Q: The target is small ribosomal subunit protein bS18 from Katanobacteria: MAKKQKRKQPSQKTQNAALRTTCWFCDHDVTPDYKDPKTLGYFLTPRGRVLPRHITSVCASCQRGLAVQIKRARQLALIR

The starting binder is a nanobody, numbered sequentially along its chain: EVQLVESGGGLVQAGGSLRLSCVASGITIKDDLMAWYRQPPGNERDWVATIFKSRTFYADSVKGRFTVSRDNAKNTLYLQMNSLEPEDTATYYCWDQLNRIWGQGTLVTVSS

Predicted starting complex, target first:
């Protein structure tokens, strides 16, 4: 039976964790998906550009996935 | 049916103030990403301000002079515009990000 290390170090990363909990994808337990253009559209400007993270609070990981899935959706003509 | 209706535009002298309203119907705008855009005569529609939950964001050209806010009870988005300049002359539009819908616009004219 394995015992995990229970020693906790004080951490100064609380601010970053709080920012990630405001990420729409993390908050809804959803990943960006080109097959769901409605959700992708939530993060596009009226002209179709991807909204920056500082406005949407999407975390870096989800933002990278979002960009990839939007590009794929455009290639498949699922969004403009 | 989602509708956004802007009001509060008009003619104002430079240095003056106006408050624009955008009343939403068919949806509840609480916590939604909402924005103001403006279209100066002969130009494209430019971003002005965004509100998302309790956070607000502004274009550099209006920062410190404009304040976006909302009243959840009235389902209304506001843009308080202070220290207006002739360059602020434009038709102002309300935008709802989730539904991707525009209001019809309200004209603001700032005279020198």
């Amino acid at each position: 039976m394995a015992k995990k290390q229970k020693r906790k170090q004080p951490s100064q990363k609380t601010q970053n964790a709080a920012l990630r909990t405001t990420c729409w994808f993390c908050d809804h337990d959803v990943t960006p998906d080109y097959k769901d253009p409605k959700t992708l559209g939530y993060f596009l400007t009226p002209r179709g550009r991807v909204l920056p993270r500082h406005i949407t609070s999407v975390c870096a990981s989800c933002q990278r996935g979002l960009a990839v899935q939007i590009k794929r959706a455009r290639q498949l003509a699922l969004i403009r | 049916e989602v509708q956004l209706v802007e009001s509060g535009g008009g003619l104002v002298q430079a240095g003056g103030s106006l408050r624009l309203s955008c009343v939403a119907s068919g949806i509840t705008i609480k916590d939604d990403l909402m924005a103001w855009y403006r279209q100066p005569p002969g130009n494209e529609r430019d971003w002005v301000a965004t509100i998302f939950k309790s956070r607000t964001f502004y274009a550099d050209s209006v920062k410190g002079r404009f304040t976006v806010s909302r009243d959840n009870a009235k389902n209304t988005l506001y843009l308080q515009m202070n220290s207006l300049e002739p360059e602020d002359t434009a038709t102002y539009y309300c935008w709802d990000q989730l539904n991707r819908i525009w209001g019809q616009g309200t004209l603001v004219t700032v005279s020198s």

A: All structures and binding effects here are computed estimates that only experiments could confirm.

Q: What's the likely effect of R100A in the binder?

A: Likely a large loss in binding. Arg100, in CDR3, hydrogen-bonds to the backbone of target Gly41, Leu44 and Thr45 and rests against the first two. Alanine has neither the reach nor the side-chain donors for this, which may be why the mutant has no reliable bound position.

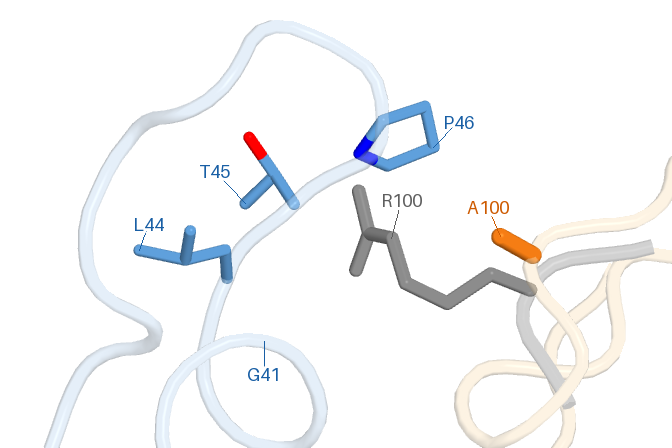
R100A is shown with target Gly41, Leu44, Thr45 and Pro46, the old side chain in gray, the new in orange and target residues in blue. These views use one predicted model apiece and draw its polar contacts as dashes; only those that persist from model to model count as bonds in the text.

Q: What's the binding verdict on T50V?

A: Unfavorable: much weaker predicted binding. Thr50, in CDR2, only grazes target Ile55, and valine merely trades its hydroxyl for a methyl group. Yet no convincing complex emerges, a result the contacts don't explain.

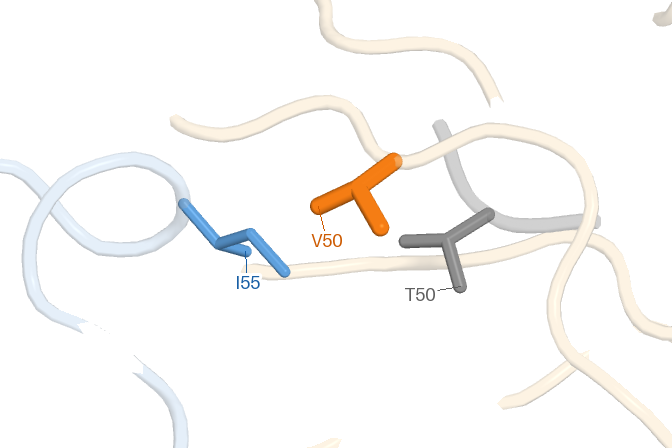
T50V is shown with target Ile55.

Q: Assume R100N were introduced. Is binding predicted to drop?

A: Yes, it's predicted to drop sharply, and the binder can't be placed with confidence. Asparagine can donate hydrogen bonds, but it is probably too short to bridge the backbone of target Gly41, Leu44 and Thr45 as arginine does.

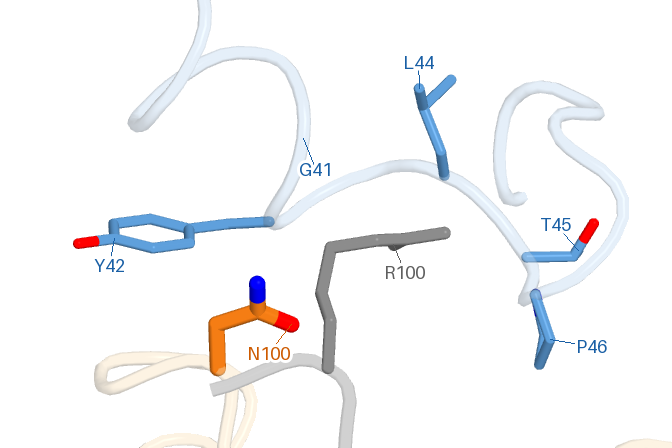
R100N is shown with target Gly41, Tyr42, Leu44, Thr45 and Pro46.

Q: What's the likely effect of R55M, F57Y and L98H together?

A: Likely a large loss in binding. In CDR2, Arg55 hydrogen-bonds to the target's His54 backbone and Ser57, while Phe57 lies against target His54 and Ile55. In CDR3, Leu98 meets target Tyr42. The mutant has no dependable pose. Methionine can't reproduce arginine's bonds, but any of the three swaps could contribute.

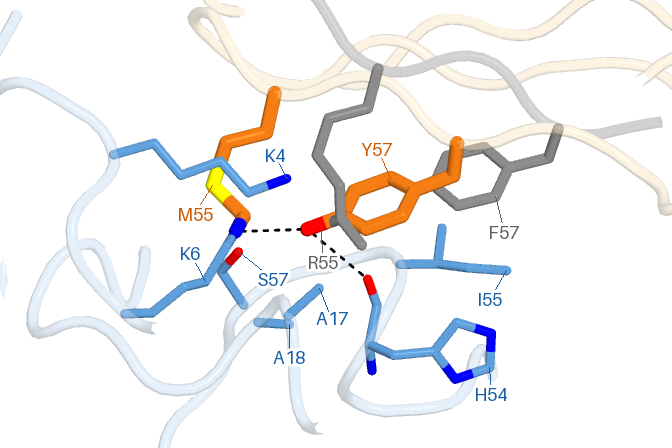
F57Y and R55M are shown with target Lys4, Lys6, Ala17, Ala18, His54, Ile55 and Ser57.

Q: What's the binding verdict on R100Q?

A: Unfavorable: far weaker binding is expected, with no clear placement on the target. Glutamine is longer than asparagine, but its neutral amide seems a poor substitute for the charged guanidinium group that bonds to target Gly41, Leu44 and Thr45. The starting design remains the current lead.

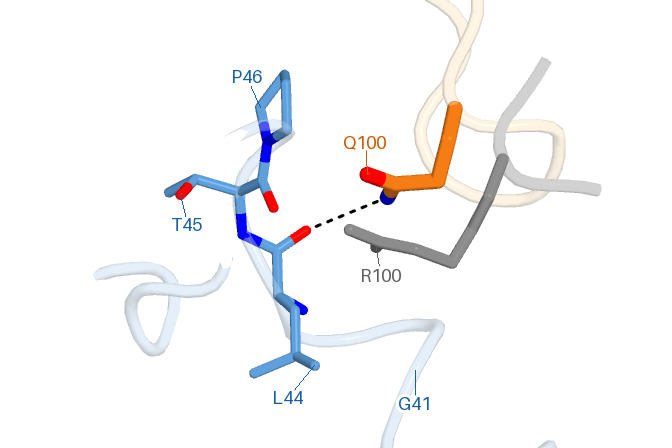
R100Q is shown with target Gly41, Leu44, Thr45 and Pro46.

Q: Assume L98F were introduced. Is binding predicted to drop?

A: No, it's predicted to rise. Leu98 in CDR3 sits against target Tyr42, and phenylalanine keeps the same partner. Its flat aromatic ring plausibly offers the tyrosine a broader surface than branched leucine does. This mutant becomes the current lead.

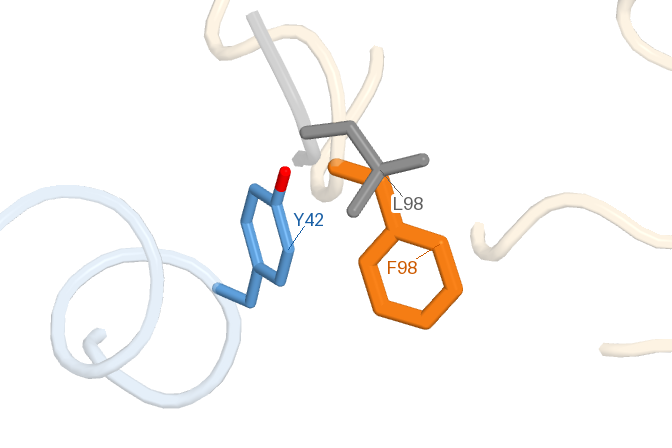
L98F is shown with target Tyr42.

Q: On that background, what's the likely effect of R100H?

A: Likely a loss in binding. Histidine still touches target Gly41 and bonds to its backbone, but arginine's bonds to target Leu44 and Thr45 disappear. The compact ring apparently serves just one end of this stretch, so Arg100 stays.

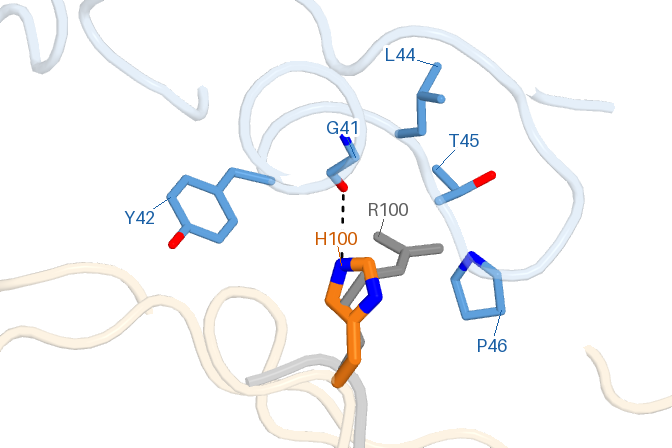
R100H is shown with target Gly41, Tyr42, Leu44, Thr45 and Pro46.

Q: What's the binding verdict on F57M?

A: Unfavorable: weaker predicted binding. Methionine covers target His54 and Ile55 as Phe57 does, and binder Thr50 even settles closer against Ile55. The contacts therefore don't account for the loss, though a rigid ring may fit this helical patch better than a flexible chain.

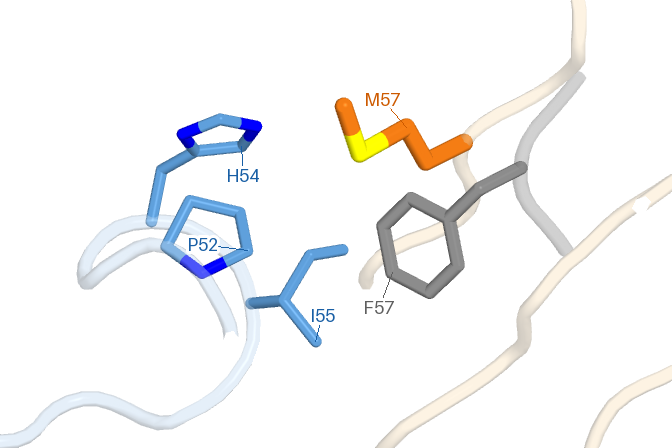
F57M is shown with target Pro52, His54 and Ile55.

Q: Suppose F57Y is introduced alone. Is binding predicted to drop?

A: Yes, it's predicted to drop. Tyrosine keeps the ring against target His54 and Ile55 and adds a hydrogen bond to the His54 backbone. Perhaps that bond doesn't repay the cost of stripping water from the hydroxyl. The current lead keeps Phe57.

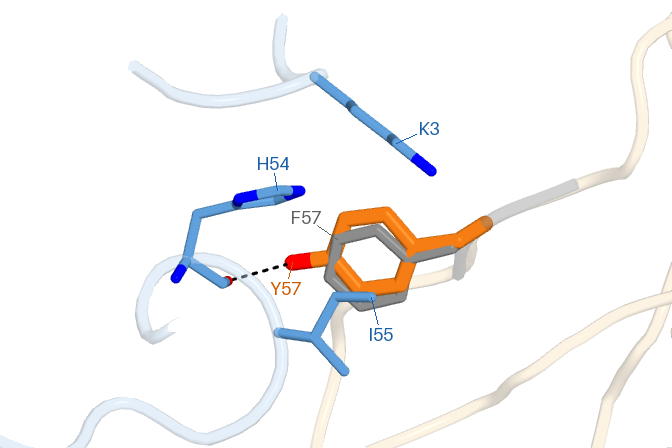
F57Y is shown with target Lys3, His54 and Ile55.

Q: What's the likely effect of combining L33W, F57T and R100K?

A: Likely a large loss in binding. Leu33 in CDR1 only skims target Leu51, Ile55 and Thr56, whereas tryptophan presses against Phe43, Leu51 and Thr56. However, Thr57 hardly reaches target His54 and Ile55, and Lys100 bonds to the backbone of target Gly41 and Leu44 but misses Thr45.

The binder also shifts. Its Trp47 meets target Ile55, its Lys53 forms a salt bridge with target Asp27, and its Phe52 moves from target Thr56 to Trp24. Its Arg55 loses the bond to target His54, and its Gln97 leaves target Leu51. The new contacts apparently don't compensate, though no swap can be singled out.

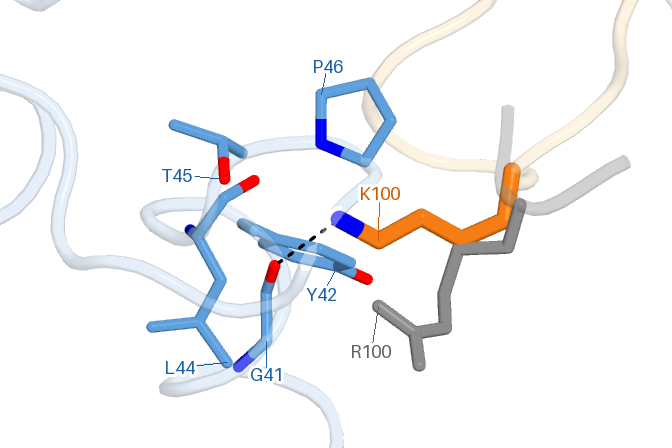
R100K is shown with target Gly41, Tyr42, Leu44, Thr45 and Pro46.

Q: What's the binding verdict on K30E, D32N and K53R together?

A: Favorable: stronger predicted binding. Positions 30 and 32 in CDR1 make no lasting contact before or after. Lys53 in CDR2 brushes target Thr22, and Arg53 has no stable partner in this mutant. The contacts leave the gain unexplained, and all three swaps join L98F in the current lead.

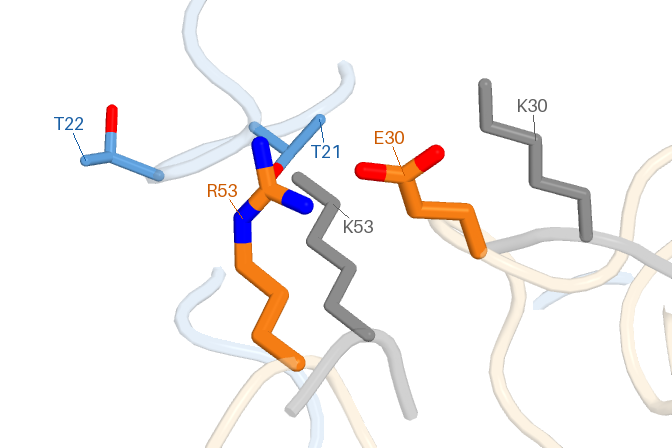
K53R and K30E are shown with target Thr21 and Thr22.

Q: Assume F52S were introduced. Is binding predicted to drop?

A: Yes, it's predicted to drop steeply. Phe52 in CDR2 leans on target Thr56, while the small serine finds nothing to hold. The binder shifts, and its Arg55 loses the bonds to the target's His54 backbone and Ser57. This suggests that the ring also helps position the rest of CDR2.

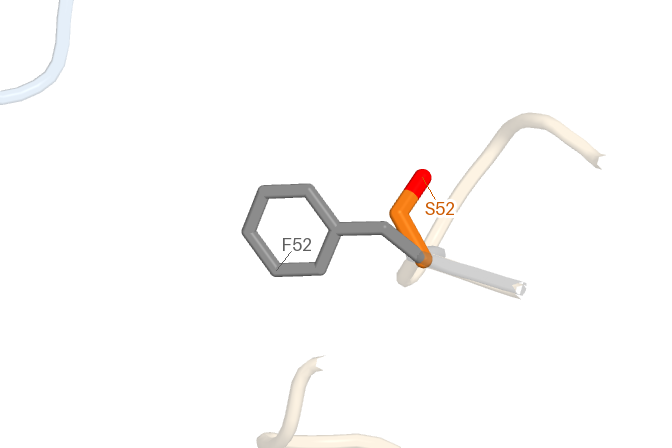
F52S is shown with the earlier binder laid onto the mutant's pose and no target residues drawn.

Q: What's the likely effect of Q97M?

A: Likely a large loss in binding. Gln97 in CDR3 hydrogen-bonds to the backbone of target Tyr42 and Leu44 and nestles against Tyr42 and Leu51. Methionine is similar in size but lacks the amide, and no credible complex forms in the prediction. Filling the space is probably not enough here.

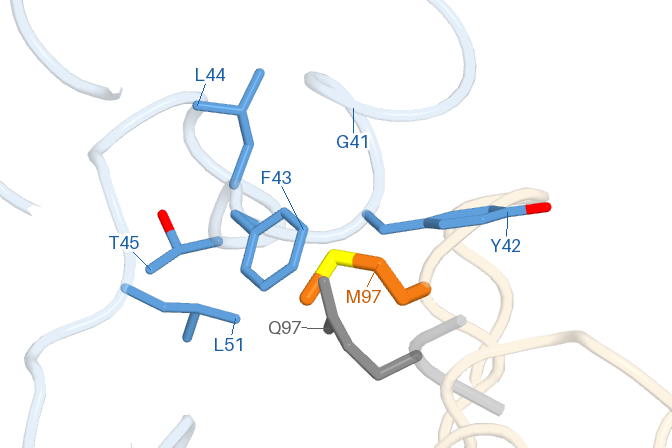
Q97M is shown with target Gly41, Tyr42, Phe43, Leu44, Thr45 and Leu51.

Q: What's the binding verdict on F52Y?

A: Favorable: stronger binding is expected. Tyrosine preserves the ring's contact with target Thr56. Elsewhere, binder Phe98 now reaches target Trp24, and binder Glu44 packs against target Arg47. The hydroxyl has no evident bonding partner on the target, so the gain may reflect a snugger overall fit. F52Y joins the current lead.

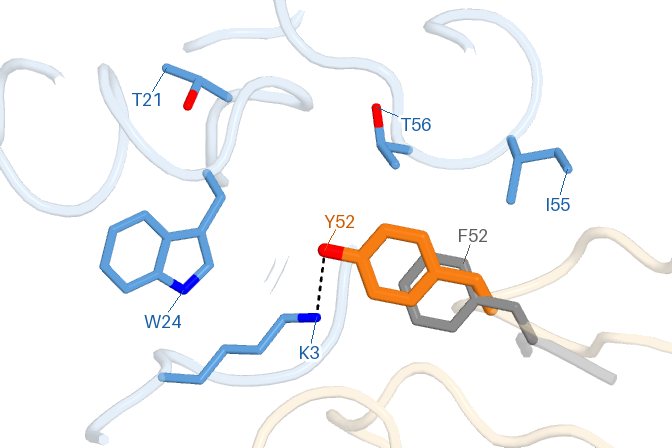
F52Y is shown with target Lys3, Thr21, Trp24, Ile55 and Thr56.

Q: Suppose E30D, R53D and R55Y come in together. Is binding predicted to drop?

A: Yes, it's predicted to drop heavily, with no trustworthy pose. In the current lead, Glu30 has no steady partner, but Arg53 now touches target Thr22 and bonds to its backbone. Binder Arg55 bonds to target Ser57 and the backbone of His54 and Ile55. Removing both arginines plausibly undoes this network, though the swaps' separate effects are unknown.

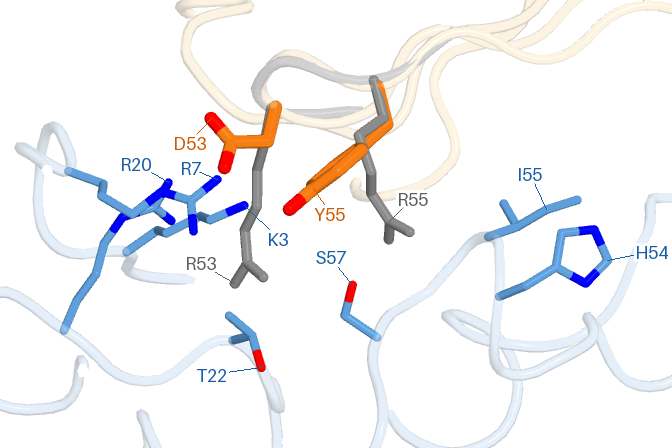
R55Y and R53D are shown on the earlier design's pose with target Lys3, Arg7, Arg20, Thr22, His54, Ile55 and Ser57.

Q: What's the likely effect of E30L, R53E and F98V together?

A: Likely a large loss in binding, and the binder's placement becomes uncertain. Glu30 has no regular contact to lose. Glutamate at 53 can't donate a side-chain hydrogen bond to target Thr22, and valine is probably too small to span target Trp24 and Tyr42 as Phe98 does. Which swap matters most is unresolved.

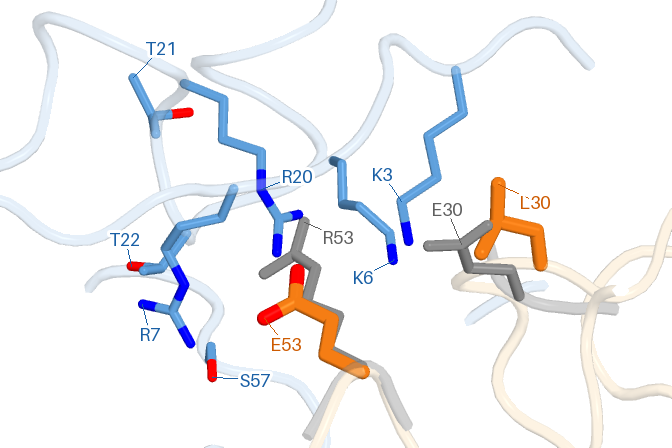
R53E and E30L are shown on the earlier design's pose with target Lys3, Lys6, Arg7, Arg20, Thr21, Thr22 and Ser57.

Q: What's the binding verdict on R100L?

A: Unfavorable: much weaker predicted binding. Leucine settles against target Tyr42, and binder Phe98 gains contact with target Phe43, but arginine's bonds to the backbone of target Gly41, Leu44 and Thr45 vanish. Hydrophobic packing seems unable to replace them.

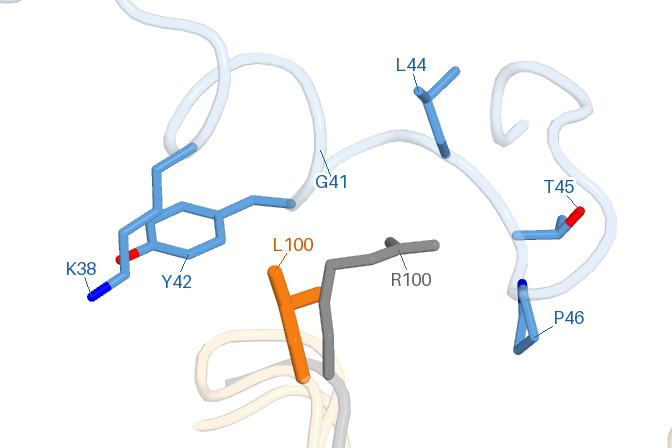
R100L is shown with target Lys38, Gly41, Tyr42, Leu44, Thr45 and Pro46.

Q: Which design comes out best overall?

A: The one carrying K30E, D32N, F52Y, K53R and L98F. It is predicted to bind far better than the start, with moderate confidence in the modelled interface.

Its sequence is: EVQLVESGGGLVQAGGSLRLSCVASGITIEDNLMAWYRQPPGNERDWVATIYRSRTFYADSVKGRFTVSRDNAKNTLYLQMNSLEPEDTATYYCWDQFNRIWGQGTLVTVSS

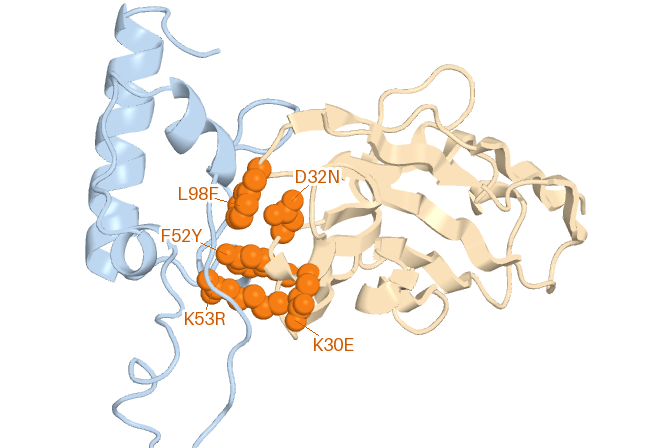
The final complex is shown with the target in pale blue, the binder in pale orange and the side chains that differ from the start as orange spheres.

Q: What does this target want from a binder?

A: The predictions favor long hydrogen-bond donors that reach the target's backbone. In CDR3, Gln97 and Arg100 engage the target stretch from Gly41 to Thr45. In CDR2, Arg55 engages target His54, Ile55 and Ser57, and Arg53 reaches target Thr22, though neither position is changed alone.

They also favor aromatic rings beside those bonds: binder Phe98 on target Trp24 and Tyr42, binder Tyr52 on target Thr56, and binder Phe57 on target His54 and Ile55. The framework contributes contacts that no swap tests, with Tyr37 and Trp102 joining CDR3's Trp95 around target Pro46, and Glu44 and Arg45 holding target Arg47.

The predictions argue against replacing Arg100, removing the amide at 97, or giving up the ring at 52 or 57. Even the choice of ring depends on the site: tyrosine is favored at 52, while phenylalanine is favored at 57 despite tyrosine's extra hydrogen bond there.